# Designing a minibinder for a DUF721 domain-containing protein

The target is a DUF721 domain-containing protein from Gemmatimonadota.

Target sequence: MLSGVLEDAGVLRQFERLGVLEAWPELVGERVADVTHARSVEDTTLVVEVRSSAWLMELDMMKGDFLQRVNQHAPETPMDRIVFVLAETE

Starting binder: SSFRGEVSRFLRAIREALRAVEDDPELRREALRVILRVLKKHLPTIRAVLEGRPLNTPAARKAKREARRDVRRAIRLLERLIERAEQ

Predicted starting complex, target first:
């Protein structure tokens, strides 16, 4: 009984975190969404891949604004930071 | 429509349904049962799609088909619950 309640809470928490990944394009707007991909949530860090190194400096300057928007969207699962990583090309 | 698009619809239907049934304990329990059944079974597949991981092995394709079917059914059930809550 108790383990079922904890499992349900854990599943709902993961759902809320997945919602951040799904919402990323709407939160940052079309221009940023075109050059980024919200890859994963690792603990309290949102990992975002960036397609072009030309965007890294600008995205880093906007990082605080993006973090605020993410946390307003999912206030029950707040993120501590966003990390931008360059996407591997193939 | 794409499976990622259907997952997005599911996420939105969940939020809308839980808001609609907020003040009705029986409907809220029914909504949660529908939601959790799909999430407990399919969360790894749903997570993979949202994280952009490929689902290209035969086992993964089967899991995707099953998740897609269950997600579509869950969306319809949640929409019906919303309508019942409005009565």
């Amino acid at each position: 009984m108790l383990s079922g309640v904890l499992e349900d809470a854990g599943v709902l928490r993961q759902f809320e975190r997945l919602g951040v990944l799904e919402a990323w394009p709407e939160l940052v707007g079309e221009r940023v969404a075109d050059v980024t991909h919200a890859r994963s949530v690792e603990d309290t860090t949102l990992v975002v891949e960036v397609r072009s190194s030309a965007w890294l400096m600008e995205l880093d300057m906007m990082k605080g604004d993006f973090l605020q928007r993410v946390n307003q969207h999912a206030p029950e699962t707040p993120m501590d930071r966003i990390v931008f990583v360059l996407a591997e090309t193939e | 429509s794409s499976f990622r698009g259907e997952v997005s619809r599911f996420l939105r239907a969940i939020r809308e349904a839980l808001r609609a049934v907020e003040d009705d304990p029986e409907l809220r329990r029914e909504a949660l049962r529908v939601i959790l059944r799909v999430l407990k079974k399919h969360l790894p597949t749903i997570r993979a799609v949202l994280e952009g991981r490929p689902l290209n092995t035969p086992a993964a394709r089967k899991a995707k088909r099953e998740a897609r079917r269950d997600v579509r059914r869950a969306i319809r059930l949640l929409e019906r619950l919303i309508e019942r809550a409005e009565q």

None of these binders has been made or tested, so every structure and outcome here is a computed prediction.

## R to L at position 4, L to Q at position 11, R to L at position 47

What happens on replacing the binder's R4, which grazes the target's L21 and E22, L11, which rests on its F15 and E22, and R47, which lies against its L18?

The design ranks far worse, with no reliable pose. A polar glutamine beside the target's F15 ring is a plausible cause, though the edits cannot be separated.

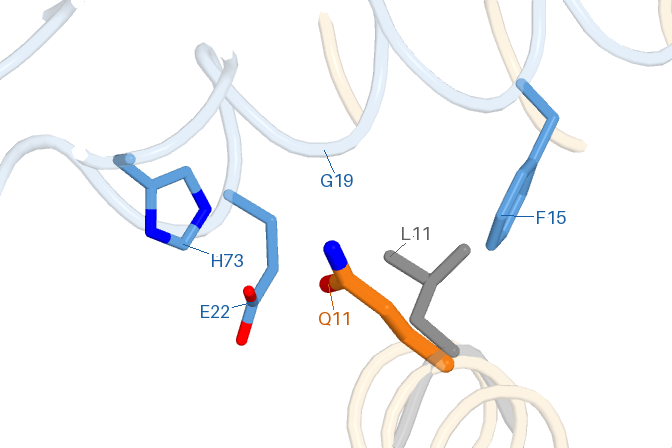
L to Q at position 11, overlaid on the earlier pose near the target's F15, G19, E22 and H73, with the old side chain gray, the new one orange and the target blue. The close-ups each come from a single predicted structure, whose polar contacts are dashed; some don't hold up in repeat predictions, and the text doesn't count them.

## R to Y at position 15, L to Y at position 43

How do tyrosines fare in place of the binder's R15, which brushes the target's E22, and L43, which meets its Q14 and L18?

Predicted binding is weaker, and the placement becomes uncertain. No contacts are available to explain why, so the starting design stays.

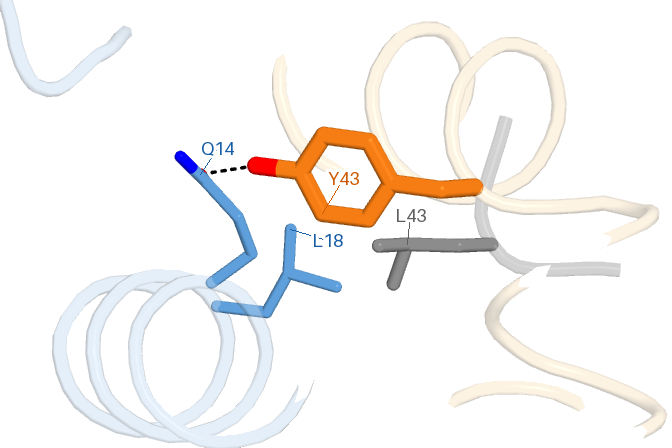
L to Y at position 43, with the target's Q14 and L18.

## L to K at position 18, E to K at position 22

Neither the binder's L18, in its first helix, nor its E22, in a loop, touches the target steadily. What do lysines do here?

This version ranks better and becomes the best design so far. The binder's K18 forms salt bridges with the target's E16 and E76, while K22 finds no lasting partner. Charge pairing probably helps, as may the added positive charge near an acidic target, but neither edit is tested alone.

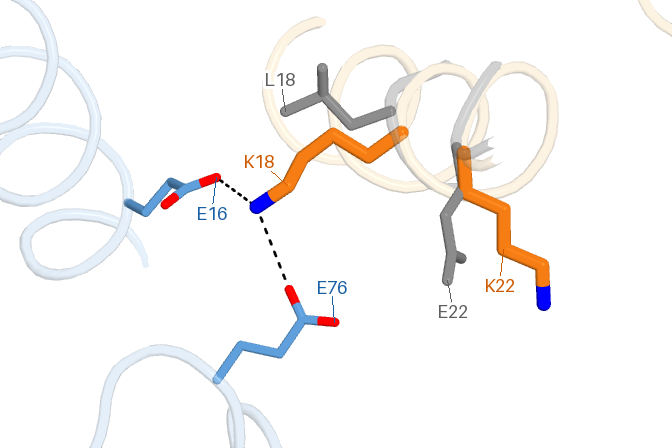
L to K at position 18 and E to K at position 22, with the old binder overlaid on the new pose and the target's E16 and E76 drawn.

## K to L at position 18, L to K at position 43, R to Q at position 47

The binder's K18 pairs with the target's E16 and E76, L43 now sits against its Q14 and F15, and R47 against its L18. What follows from changing them together?

Predicted binding is much weaker, and the binder has no dependable pose. Leucine cannot keep the salt bridges, and lysine at 43 would bring a charge to a largely oily surface.

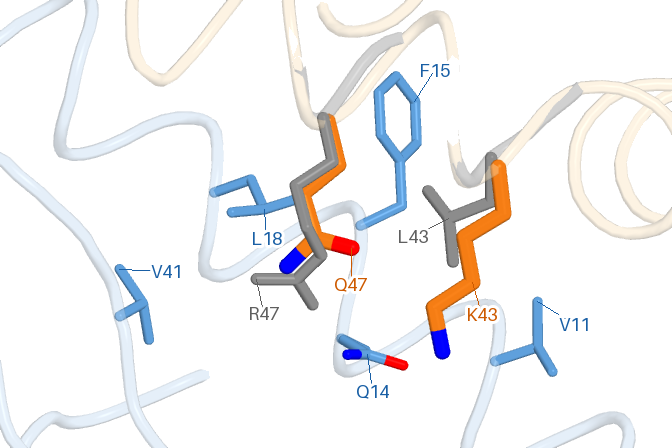
L to K at position 43 and R to Q at position 47, overlaid on the earlier pose beside the target's V11, Q14, F15, L18 and V41.

## L to F at position 43, L to M at position 50

In the binder's second helix, L43 touches the target's Q14 and F15, and L50 its L18 and E22. How do phenylalanine and methionine compare?

The design ranks far better, and both edits are carried forward. The binder's F43 spreads across the target's V11, Q14, F15 and L18, while M50 keeps to the target's L18. The broad nonpolar ring likely covers this patch more fully than leucine, although methionine may share the credit.

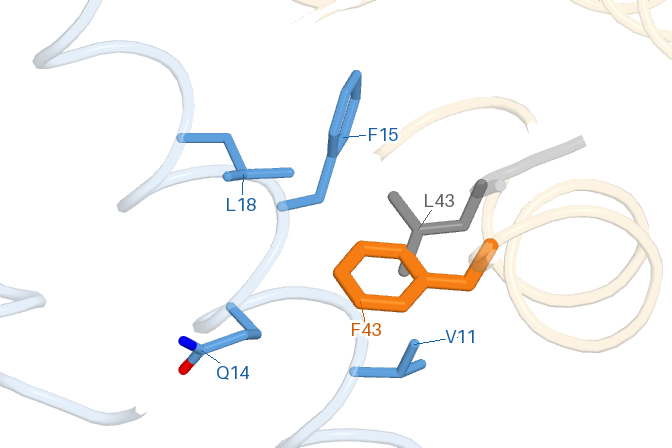
L to F at position 43, with the target's V11, Q14, F15 and L18.

## S to A at position 8, K to P at position 18, I to W at position 35

What comes of altering the binder's S8, hydrogen-bonded to the target's E22, K18, paired with its E16 and E76, and I35, which skims its L12?

It ranks far worse, and no trustworthy pose emerges. Alanine lacks serine's hydroxyl, proline removes a charge and may disrupt the first helix, and tryptophan may be too bulky.

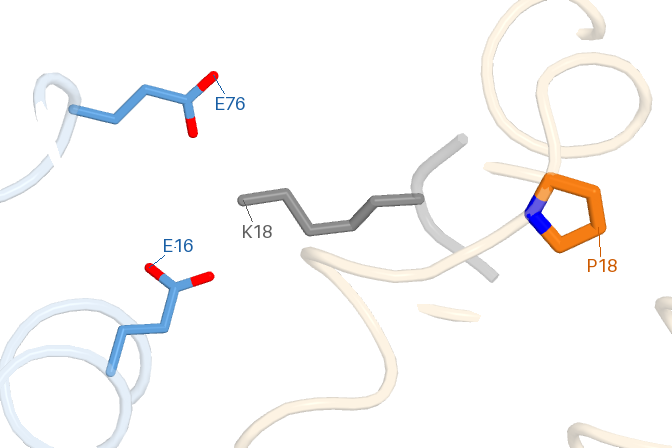
K to P at position 18, overlaid on the earlier pose with the target's E16 and E76.

## I to L at position 35, L to M at position 39

The binder's I35 only just reaches the target's L12, while L39 nestles against its V11, L12 and F15. What do these conservative swaps do?

Predicted binding is weaker. The binder's L35 now meets the target's L12 and F15, and M39 reaches its V11, Q14, F15 and L18. However, the binder's V7 and F10 leave that F15, and S8 loses its hydrogen bond. The gains in the second helix may come at the expense of the first.

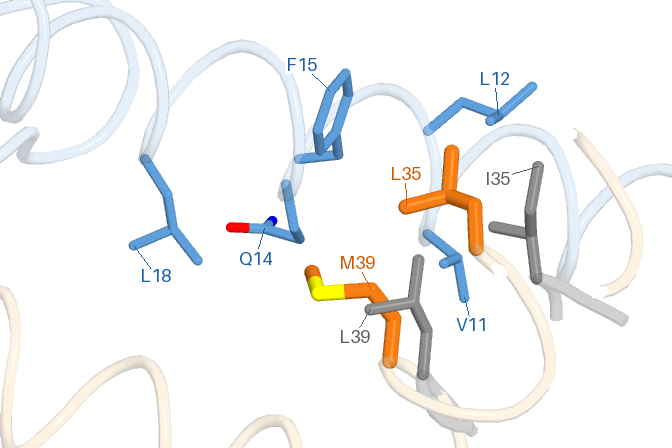
L to M at position 39 and I to L at position 35, with the target's V11, L12, Q14, F15 and L18.

## L to R at position 36, R to Q at position 47, N to D at position 56

The binder's L36 leans on the target's D8. Its R47 touches the target's L18, hydrogen-bonds to the V41 backbone and pairs with E42, while its loop residue N56 has no steady partner. How does this round turn out?

The result ranks better and is now the best design so far. The binder's R36 lies against the target's D8 and hydrogen-bonds to its backbone, Q47 retains only the contact with the target's L18, and D56 stays free. The binder's E51 also no longer sits near the target's like-charged E42. That relief and a basic residue beside an acidic one may outweigh the lost bonds.

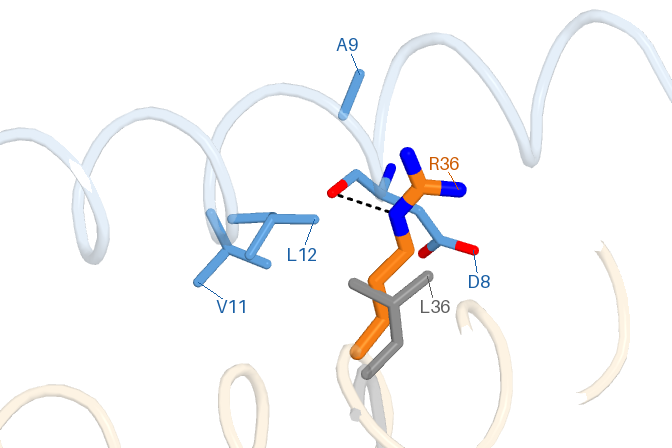
L to R at position 36, with the target's D8, A9, V11 and L12.

## L to V at position 11, I to F at position 14

The binder's L11 contacts the target's F15 and E16, and I14 its L12 and F15. What if the first shrinks and the second grows?

The variant ranks worse. The binder's F14 spans the target's L12, F15 and E16, but V11 keeps only that F15. The binder's V7 contact and S8 hydrogen bond disappear too, suggesting that the first helix sits less well.

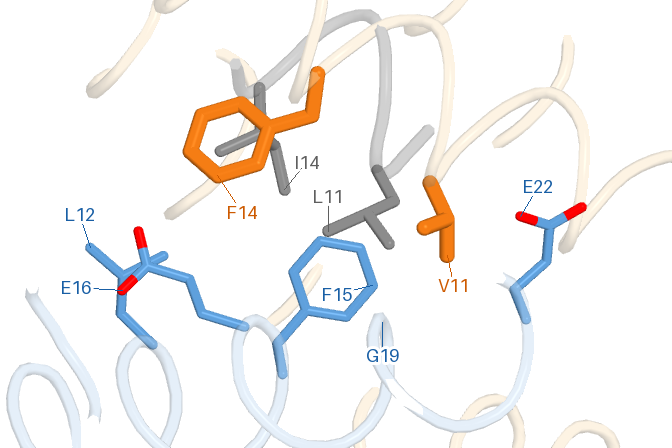
I to F at position 14 and L to V at position 11, with the target's L12, F15, E16, G19 and E22.

## L to A at position 11, I to E at position 14, L to I at position 39

The binder's L11, I14 and L39 all surround the target's F15. What is the effect of alanine, glutamate and isoleucine there?

Predicted binding weakens. The binder's A11 hardly reaches the target's F15, E14 lands near its negatively charged E16, and I39 no longer touches its V11. Thinner packing and charge repulsion are the likely costs.

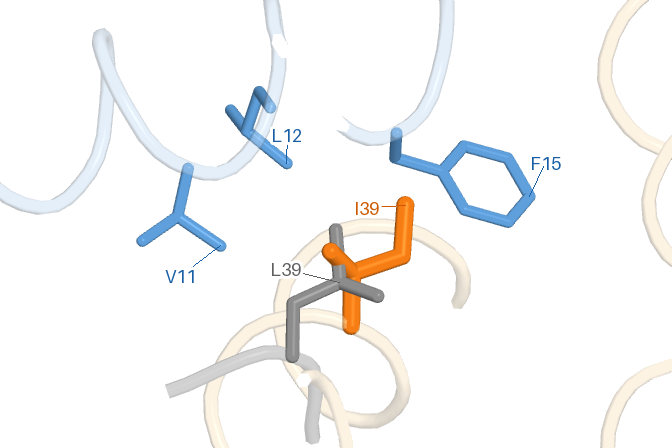
L to I at position 39, with the target's V11, L12 and F15.

## L to M at position 39, K to Q at position 40, F to D at position 43

What happens on replacing the binder's L39 and F43, which both cover the target's V11 and F15, along with K40, which forms a salt bridge with its D8?

The design ranks far worse and cannot be placed with confidence. Since M39 keeps a pose in an earlier round, suspicion falls more on aspartate facing the hydrophobic patch and on the lost lysine charge.

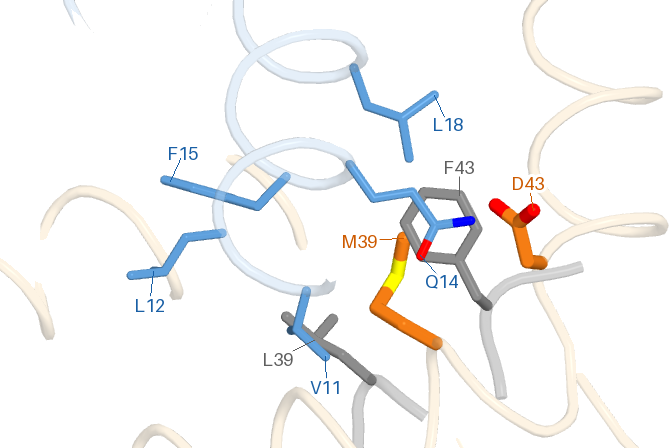
L to M at position 39 and F to D at position 43, with the target's V11, L12, Q14, F15 and L18.

## L to F at position 11, R to H at position 36

How do rings fare in place of the binder's L11, beside the target's F15 and E16, and R36, bonded to the backbone of its D8?

Predicted binding is far weaker. The binder's H36 touches the target's D8 without the hydrogen bond, and F11 reaches its F15, L18, G19 and E22. Meanwhile, the binder's V7, I14 and K18 lose contacts, so the larger ring may displace its own helix.

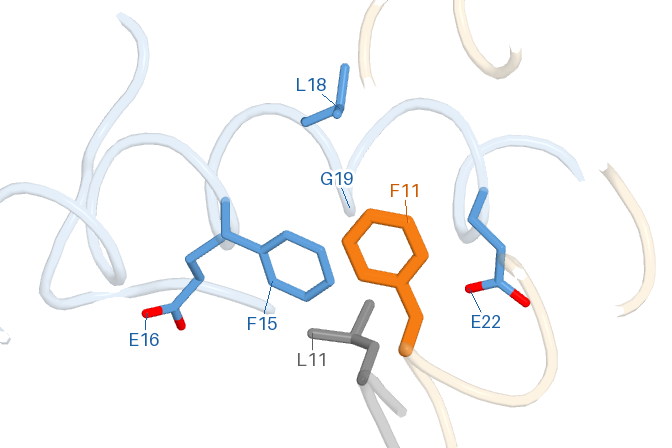
L to F at position 11, with the target's F15, E16, L18, G19 and E22.

## L to N at position 11, E to W at position 51

The binder's L11 rests on the target's F15 and E16, while E51 touches its L18 and S40 and hydrogen-bonds to the V41 backbone. What do asparagine and tryptophan bring?

The variant ranks far worse, with its pose unresolved. Asparagine is probably too polar for the target's F15, and tryptophan cannot accept a hydrogen bond as glutamate does.

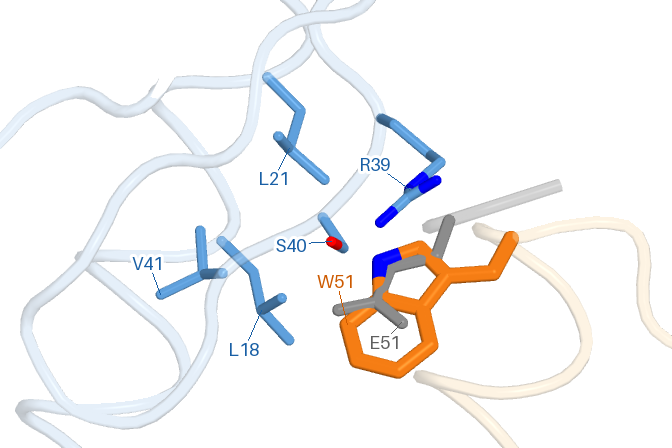
E to W at position 51, overlaid on the earlier pose with the target's L18, L21, R39, S40 and V41.

## F to L at position 43, M to V at position 50

The binder's F43 covers the target's V11, Q14, F15 and L18, and M50 also touches that L18. How do smaller hydrophobic residues perform?

Predicted binding is much weaker, and no convincing pose remains. Earlier designs hold a pose with leucine at 43, so losing the ring may not be the whole explanation. Valine at 50 could be too short, and it is less suited to a helix.

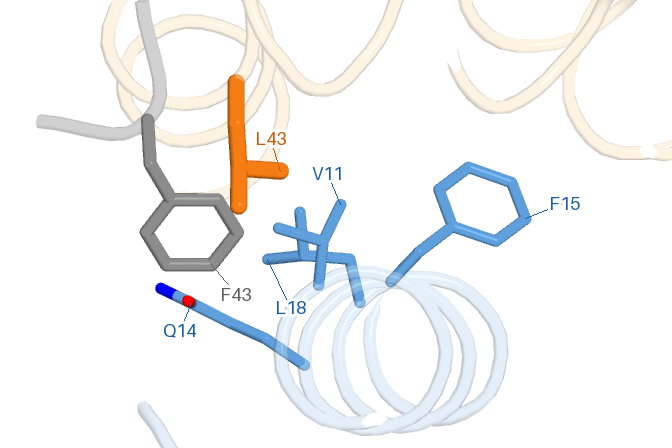
F to L at position 43, with the target's V11, Q14, F15 and L18.

## L to I at position 11, K to L at position 40, F to Y at position 43

What results from changing the binder's L11 and F43, both against the target's F15, together with K40, paired with its D8?

The design ranks worse, and the pose shifts. The binder's I11 keeps leucine's partners, but L40 has none. Its Y43 touches the target's V11 and F15 and hydrogen-bonds to the F15 backbone, yet leaves Q14 and L18. The new bond apparently cannot offset the lost packing and salt bridge.

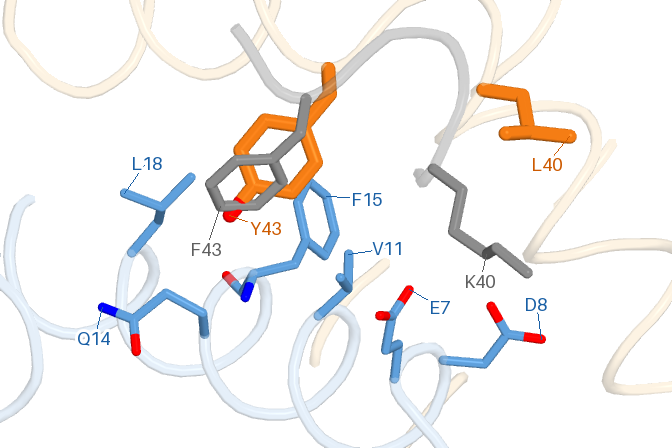
F to Y at position 43 and K to L at position 40, with the target's E7, D8, V11, Q14, F15 and L18.

## L to F at position 11, L to I at position 32

The binder's L11 meets the target's F15 and E16, while L32 only grazes its L12. What does this pairing do?

It ranks far worse. The binder's I32 makes no steady contact, and F11 again stretches toward the target's L18, G19 and E22 while the binder's V7 and I14 lose contacts. Seeing this with a different partner edit suggests that phenylalanine fits position 11 poorly.

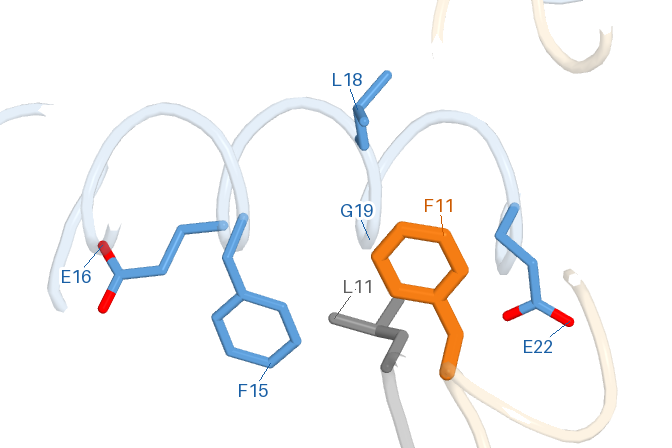
L to F at position 11, shown with the target's F15, E16, L18, G19 and E22.

## K to Y at position 40, F to A at position 43

What if the binder exchanges K40, paired with the target's D8, and F43, lying across its V11, Q14, F15 and L18?

Predicted binding is far weaker, with no credible pose. Tyrosine cannot form the salt bridge, and alanine probably leaves the hydrophobic patch uncovered.

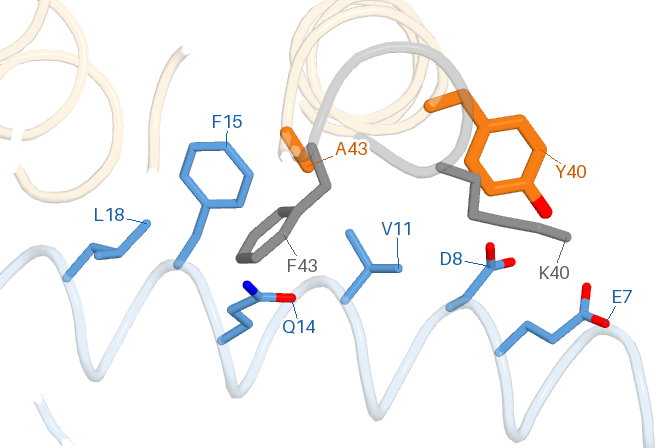
F to A at position 43 and K to Y at position 40, with the target's E7, D8, V11, Q14, F15 and L18.

## What does this target want from a binder?

The best design overall comes from the eighth round and carries K18, K22, R36, F43, Q47, M50 and D56. It ranks far better than the start and has a confidently predicted interface.

Final binder: SSFRGEVSRFLRAIREAKRAVKDDPELRREALRVIRRVLKKHFPTIQAVMEGRPLDTPAARKAKREARRDVRRAIRLLERLIERAEQ

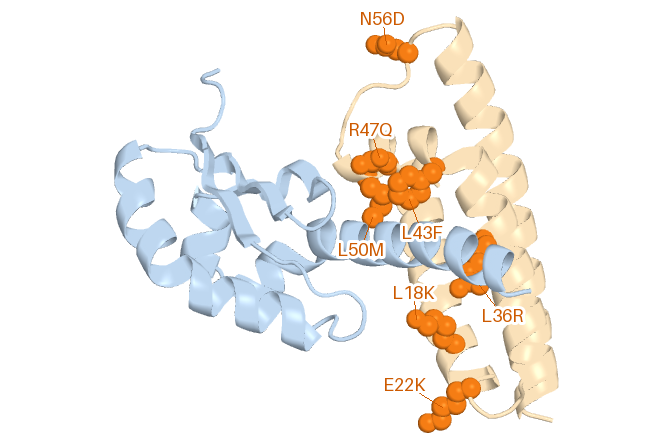
The final complex, with the target pale blue, the binder pale orange and the side chains that differ from the start as orange spheres.

The predictions favor a hydrophobic center around the target's V11, L12, F15 and L18. The binder supplies it with F43, L11, I14 and L39, supported by V7, F10, I35, I46 and M50. Position 43 does best with a nonpolar aromatic ring and position 11 with leucine.

At the edges, they favor basic residues facing the target's acids: the binder's K18 toward E16 and E76, and its R36 and K40 toward D8. The binder's S8 and E51 add hydrogen bonds to the target's E22 and V41 backbone.

They disfavor charged or small residues at binder position 43, smaller, polar or aromatic ones at 11, an acid at 14, and losing the lysines at 18 and 40. Because edits always come in groups, these preferences are inferences. A side chain that touches more of the target can still accompany weaker predicted binding when its neighbors lose their hold.